Editing an antibody against a YozE SAM-like protein

The target is a YozE SAM-like domain-containing protein from Eubacteriales: MSFYRWILKKHINTMAPVGDLARDMKEDSEFPRDGGKKKIRQYLEACHACSGCMDAFDEAWAEYARERS

The starting binder is an antibody Fv: VH: QVQLQQSGPELVRPGASVKMSCKASGYTITSYQMHWVKQRPGQALEWIGMIDPSNGQPTLNQKFRGKATLNVDKSSNTAYMQLSSLTSEDSAVYYCARYESSYDYWGQGTTLTVSS VL: DIQMTQSPASLSASVGETVTITCRASENIGNYVTWYQQKQGKSPQLLVYNAATLAEGVPSRFSGSGSGTQFSLKINSLQPEDFGGYFCQHSEDLPATFGGGTKLEVK

Here is the predicted structure of the unmutated complex.
Amino acid sequence: MSFYRWILKKHINTMAPVGDLARDMKEDSEFPRDGGKKKIRQYLEACHACSGCMDAFDEAWAEYARERS
Amino acid sequence: QVQLQQSGPELVRPGASVKMSCKASGYTITSYQMHWVKQRPGQALEWIGMIDPSNGQPTLNQKFRGKATLNVDKSSNTAYMQLSSLTSEDSAVYYCARYESSYDYWGQGTTLTVSS
Amino acid sequence: DIQMTQSPASLSASVGETVTITCRASENIGNYVTWYQQKQGKSPQLLVYNAATLAEGVPSRFSGSGSGTQFSLKINSLQPEDFGGYFCQHSEDLPATFGGGTKLEVK
Repeated sequence: MSFYRWILKKHINTMAPVGDLARDMKEDSEFPRDGGKKKIRQYLEACHACSGCMDAFDEAWAEYARERS
Repeated sequence: QVQLQQSGPELVRPGASVKMSCKASGYTITSYQMHWVKQRPGQALEWIGMIDPSNGQPTLNQKFRGKATLNVDKSSNTAYMQLSSLTSEDSAVYYCARYESSYDYWGQGTTLTVSS
Repeated sequence: DIQMTQSPASLSASVGETVTITCRASENIGNYVTWYQQKQGKSPQLLVYNAATLAEGVPSRFSGSGSGTQFSLKINSLQPEDFGGYFCQHSEDLPATFGGGTKLEVK
């Protein structure tokens, strides 16, 4: 399962910054849906995501990685 | 300055309907989710539902399906909640709350009293 | 639905004391807990979200901690304005559910 599909399934209804990220990703038609950690992080940085959004991404990716192992 | 101004107290009879409002100022109401919460004395708060600004669709707590109807009027920057088939169990204070990374702004509450 | 069990239901303390209020979630909710203050007859005021992040303008004597199923709100060196109601809320999924609340009263 890609990170994109995972975060939407897990966090679309989370009322916290990780949920904000999931909802923003759902509404972003340009989002790299099959991207890995590095590609998605670079994308968010290119979009000038705030430090709170970047922190939410790092936390979400750590959770995602734990579930895959 | 963000503010949420709710409509005044309501006294209604069982079986009636009531529509209460939550007027936003300081931001555009369709930019952030609007949530509704019920508070009865001696009980924990209950989440009623929210309106998603991206598609205008409400998401309701299953307990409130058929009871609550949520709407937004973009032109007046106002959210509405209608409660139908009122019983004494609906007597409570109802809050609207904006969600932006957290529930950062709350209305002052609307007191509903349902009495026979 | 995720249940939030808050304790104690009431608490008496003096100005200058340190108090701790706890919430337990019925299942693992990560760190997705929010704490509110509510004075009688007033709307809730955000204190802490994401278990430990202080909301804007909240005094540093407030702190939150915990993850998984157990969470705490700590108030160091109580001030007169700190007496009132406090409650937790999970935000991991919808519907949100709330703790039963704690009434903090002056001793």

The site comprises the target's N13 to A16 loop and nearby helical residues, including P17, D20, R23 and D24. All structures and binding effects here come from prediction rather than measurement. Numbering is sequential along each chain, and residues without a heavy-chain or light-chain label belong to the target. Each trial is compared with the template, the best design so far.

Problem: Is the binder improved by heavy-chain Y to E at position 99 and E to R at 100, with light-chain E to K at 92? The tyrosine packs against M15 and D20 and hydrogen-bonds to A16 and D20. The heavy-chain glutamate has no steady contact, and the light-chain one bonds to T14 through its backbone.

Solution: It appears so, and this becomes the template. Heavy-chain E99 forms a salt bridge with R23, heavy-chain R100 forms one with D24, and the T14 bond survives. Charge pairing probably outweighs placing an acid near D20, though no edit can be credited alone.

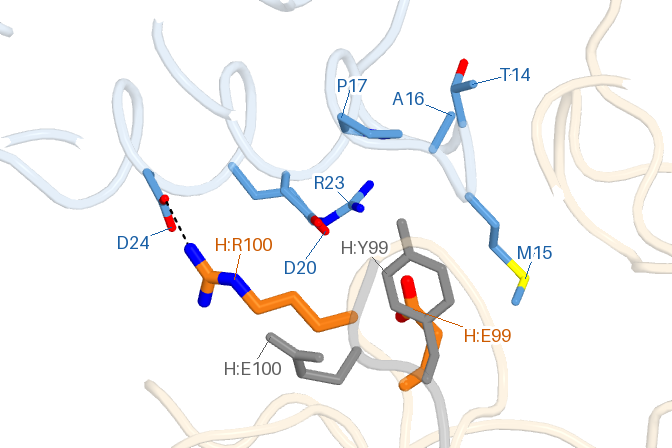
Heavy-chain edits at 99 and 100 near M15, D20, R23 and D24, with old side chains gray, new ones orange and the target blue. Only one of the repeated predictions is pictured each time, with dashes for its possible hydrogen bonds; the text goes by what most predictions agree on, which may be fewer bonds.

Problem: Is heavy-chain Q to V at position 33, with light-chain Y to L at 49 and N to M at 50, predicted to strengthen or weaken binding? The glutamine grazes R23, the tyrosine rests on P17, and the asparagine brushes A16 and P17.

Solution: Predicted to weaken it greatly. No reliable complex emerges, so the cause is uncertain, although losing an aromatic ring against proline may contribute.

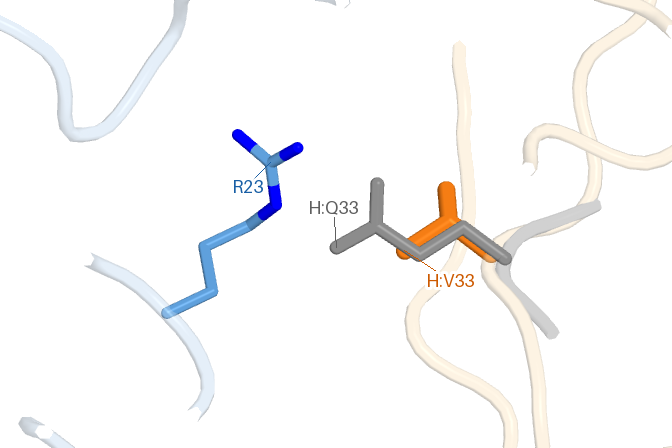
Heavy-chain Q to V at position 33, overlaid on the template's pose near R23.

Problem: Are heavy-chain S to V at position 54, S to D at 101 and Y to T at 103 expected to enhance or reduce affinity? The first serine has no steady contact. The second packs against A16 and P17 and hydrogen-bonds to A16 and D20, while the tyrosine lies against M15.

Solution: Expected to reduce it. The valine reaches E27, but the aspartate trades a side-chain hydrogen bond for a like charge beside D20, and the threonine hardly reaches M15. Either change could be costly.

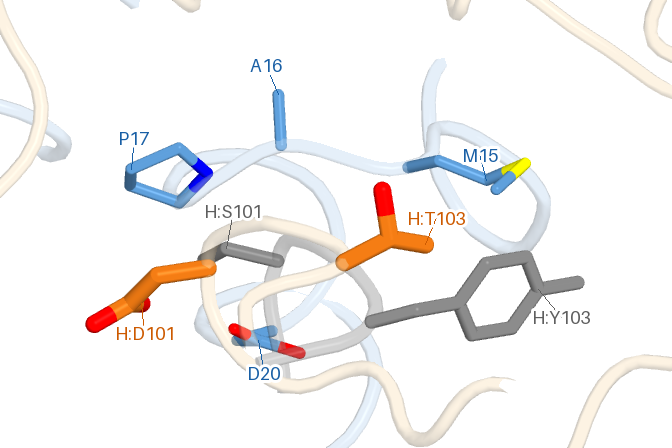
Heavy-chain edits at 101 and 103 beside M15, A16, P17 and D20.

Problem: Heavy-chain Q to R at position 33, with light-chain D to L at 93 and L to V at 94, makes a better binder. Agree or disagree? The glutamine skims R23, the aspartate hydrogen-bonds to N13, and the leucine packs against N13.

Solution: Disagree; predicted binding is far worse, with no dependable pose. An arginine near R23 might be repelled, but the edits cannot be separated.

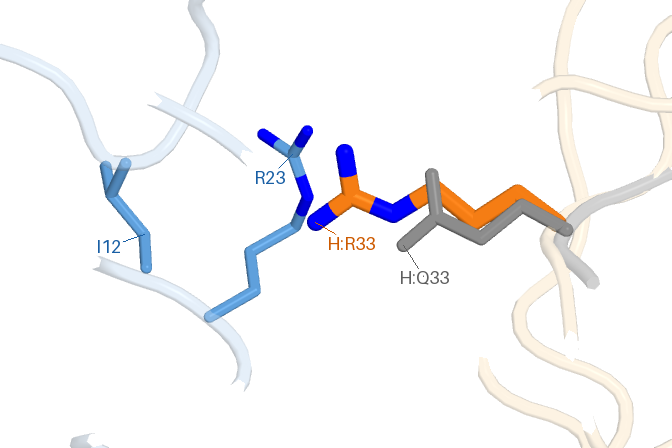
Heavy-chain Q to R at position 33, overlaid on the template's pose near I12 and R23.

Problem: Is the binder improved by light-chain S to G at position 91? This serine packs against M15 and bonds to its backbone through both side chain and backbone.

Solution: It appears so, and the edit is carried forward. Glycine keeps the backbone bond, and light-chain Q89 now packs against M15. Removing the side chain probably gives the methionine room to settle.

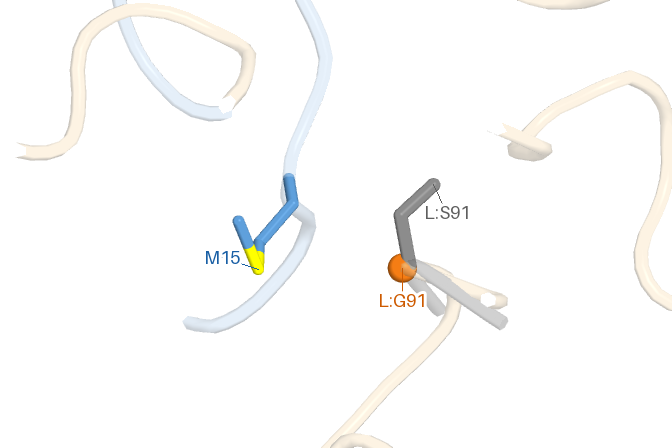
Light-chain S to G at position 91 beside M15.

Problem: Is heavy-chain E to W at position 99 predicted to strengthen or weaken binding? The glutamate touches M15, sits near D20 and pairs with R23.

Solution: Predicted to weaken it. Tryptophan packs against M15 and hydrogen-bonds to D20, but the R23 salt bridge disappears, as do the contacts of heavy-chain S101 with A16. Charge seems more useful here than bulk.

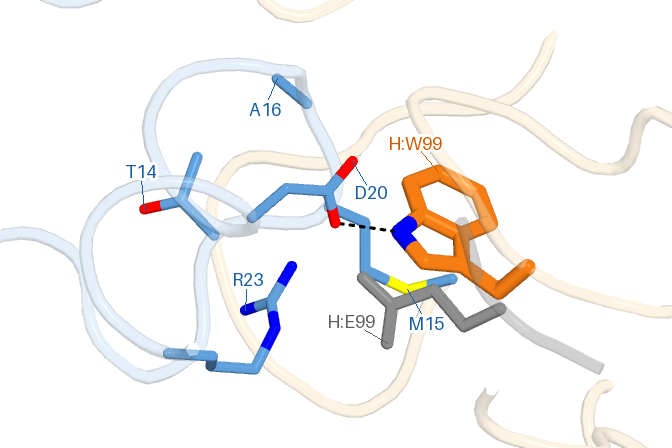
Heavy-chain E to W at position 99 near M15, D20 and R23.

Problem: Is heavy-chain S to T at position 101 expected to enhance or reduce affinity? The serine nestles against A16 and P17, bonding to the A16 backbone and twice to D20.

Solution: Expected to reduce it. Threonine keeps all these contacts, so they do not explain the loss. Its extra methyl group may fit poorly.

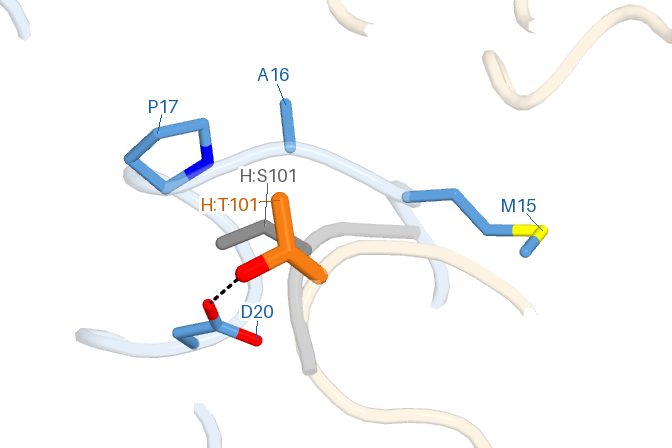
Heavy-chain S to T at position 101 beside A16, P17 and D20.

Problem: Heavy-chain S to K at position 102, where the serine only brushes M15, makes a better binder. Agree or disagree?

Solution: Disagree; predicted binding is about equal, and the template stays. Lysine also just brushes M15, and gains and losses elsewhere may cancel.

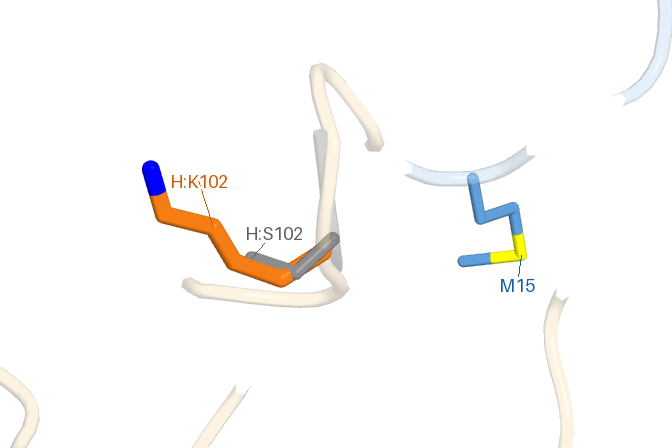
Heavy-chain S to K at position 102 near M15.

Problem: Is the binder improved by heavy-chain S to R at position 101, replacing the serine that contacts A16, P17 and D20?

Solution: It appears not; predicted binding worsens sharply. The backbone bonds remain, but the A16 packing and side-chain bond to D20 go. Despite its opposite charge, arginine forms no salt bridge with D20, perhaps because it is too long.

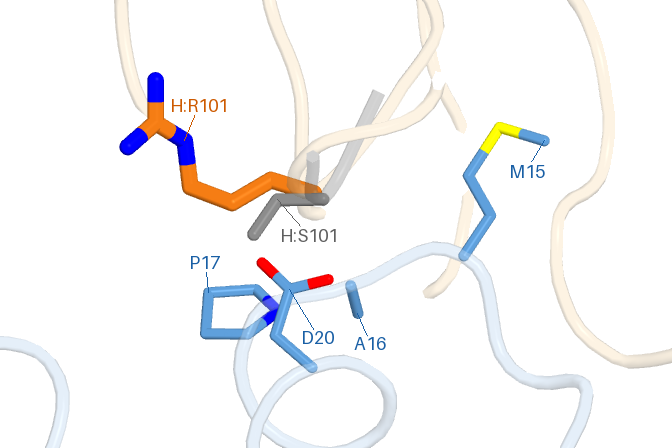
Heavy-chain S to R at position 101 beside A16, P17 and D20.

Problem: Are heavy-chain R to K at position 100 and S to P at 101, with light-chain Y to F at 49, predicted to strengthen or weaken binding? In this template's model the arginine only grazes D20, the serine bonds to A16 and D20, and the tyrosine rests on P17.

Solution: Predicted to weaken it greatly. Lysine and phenylalanine keep their predecessors' contacts, but proline loses all the serine's hydrogen bonds. Lacking both a backbone NH and a hydroxyl, it is the likeliest cause.

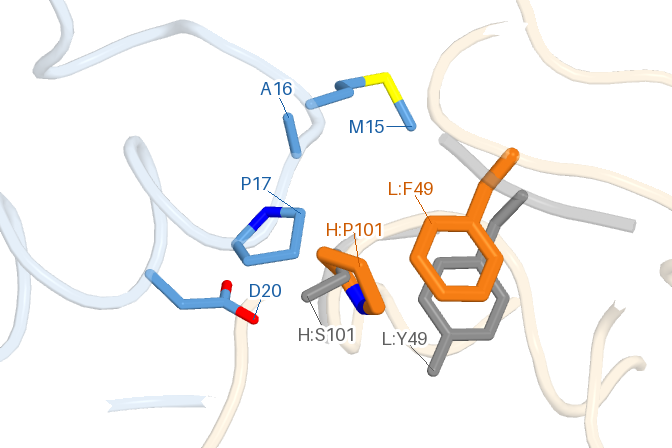
Heavy-chain S to P at position 101 and light-chain Y to F at 49 near A16, P17 and D20.

Problem: Is light-chain N to S at position 31 expected to enhance or reduce affinity? The asparagine has no steady target contact.

Solution: Expected to enhance it, giving a new template. Serine makes no steady contact either, and heavy-chain S101 stops packing against P17, so the contacts leave the gain unexplained.

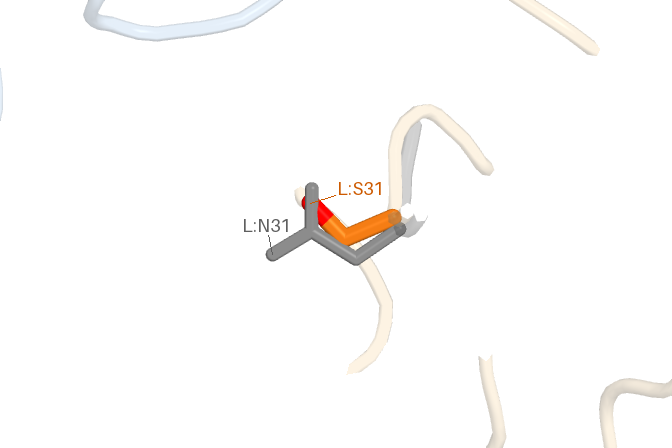
Light-chain N to S at position 31, with no target residue close enough to draw.

Problem: Heavy-chain Y to F at position 103, with light-chain G to N at 30 and D to G at 93, makes a better binder. Agree or disagree? The tyrosine packs against M15, the glycine has no steady contact, and the aspartate now only skims N13.

Solution: Agree, it is predicted to bind better, and all three edits are kept. The new residues make similar contacts, while light-chain K92 loses its T14 bond. Phenylalanine may suit the nonpolar M15, but the source of the gain is unclear.

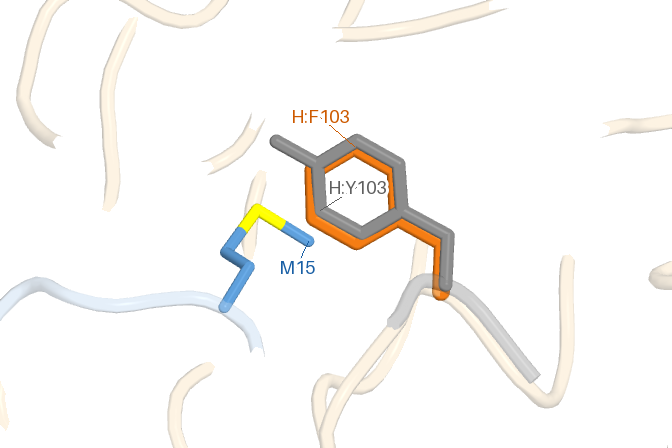
Heavy-chain Y to F at position 103 beside M15.

Problem: Is the binder improved by heavy-chain D to N at position 52 and S to R at 101, with light-chain L to F at 94? The aspartate pairs with K26 near E27, the serine bonds to A16 and D20, and the leucine touches N13.

Solution: It appears not; predicted binding is far worse, and no trustworthy pose is found. The arginine, already damaging alone, is a likely cause. Removing the charge that pairs with K26 may add to it.

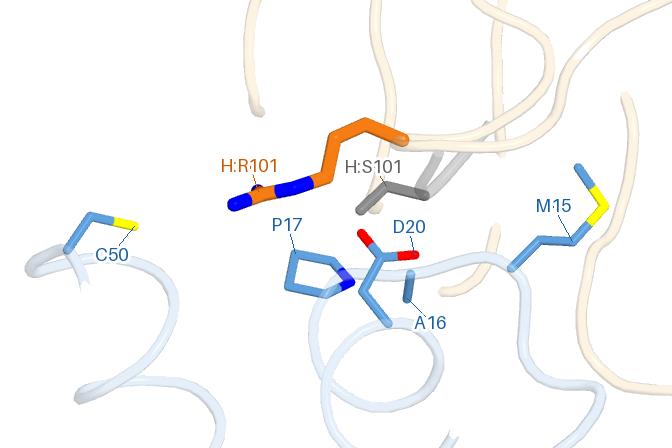
Heavy-chain S to R at position 101, overlaid on the template's pose near A16, P17 and D20.

Problem: Is heavy-chain S to M at position 102 predicted to strengthen or weaken binding? The serine makes only glancing contact with M15.

Solution: Predicted to weaken it greatly. Methionine's contact is just as glancing, which leaves the drop unexplained. Size alone is an unlikely reason, since lysine is tolerated here.

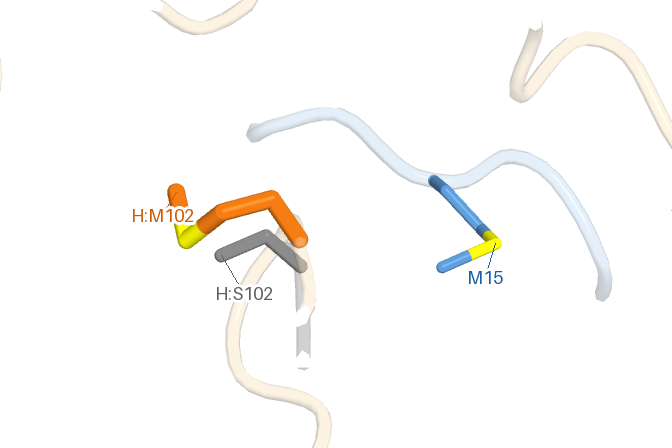
Heavy-chain S to M at position 102 near M15.

Problem: Is light-chain L to F at position 94, on its own, expected to enhance or reduce affinity? The leucine packs against N13.

Solution: Expected to do neither, so the template stands. Phenylalanine also packs against N13, suggesting that either nonpolar side chain serves.

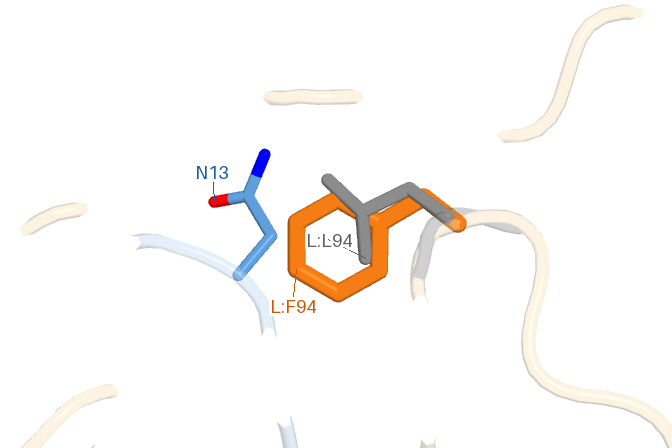
Light-chain L to F at position 94 beside N13.

The best design carries heavy-chain E99, R100 and F103 with light-chain N30, S31, G91, K92 and G93. It has a confidently modelled interface and is predicted to bind far better than the start: VH: QVQLQQSGPELVRPGASVKMSCKASGYTITSYQMHWVKQRPGQALEWIGMIDPSNGQPTLNQKFRGKATLNVDKSSNTAYMQLSSLTSEDSAVYYCARERSSFDYWGQGTTLTVSS VL: DIQMTQSPASLSASVGETVTITCRASENINSYVTWYQQKQGKSPQLLVYNAATLAEGVPSRFSGSGSGTQFSLKINSLQPEDFGGYFCQHGKGLPATFGGGTKLEVK

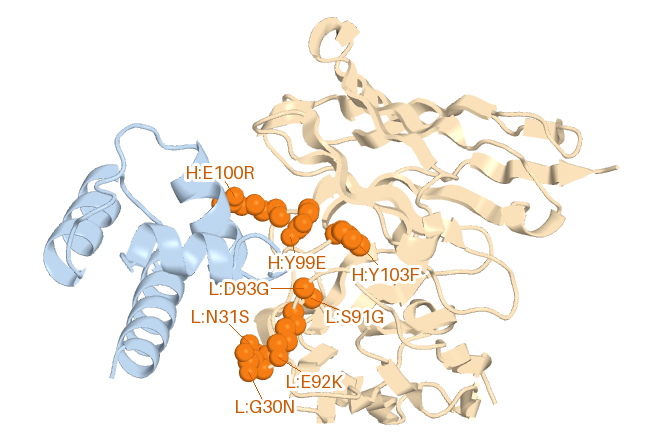
The final complex, with the target pale blue, the binder pale orange and side chains that differ from the start as orange spheres.

The predictions favor a binder that surrounds M15, with an aromatic ring at heavy-chain 103 and glycine at light-chain 91 apparently making room beside light-chain Q89. They favor complementary charges along the helix: heavy-chain E99 for R23, heavy-chain R100 for D20 and D24, and heavy-chain D52 for K26. Heavy-chain 101 does best as serine, small and able to bond to A16 and D20. Light-chain Y32 covers H11, T14, A16 and V18, light-chain Y49 and N50 meet P17, and leucine or phenylalanine at light-chain 94 meets N13.

The predictions argue against threonine or arginine at heavy-chain 101, tryptophan at heavy-chain 99 and methionine at heavy-chain 102. Aspartate or proline at heavy-chain 101 and replacements of heavy-chain Q33 also look risky, though these appear only alongside other edits.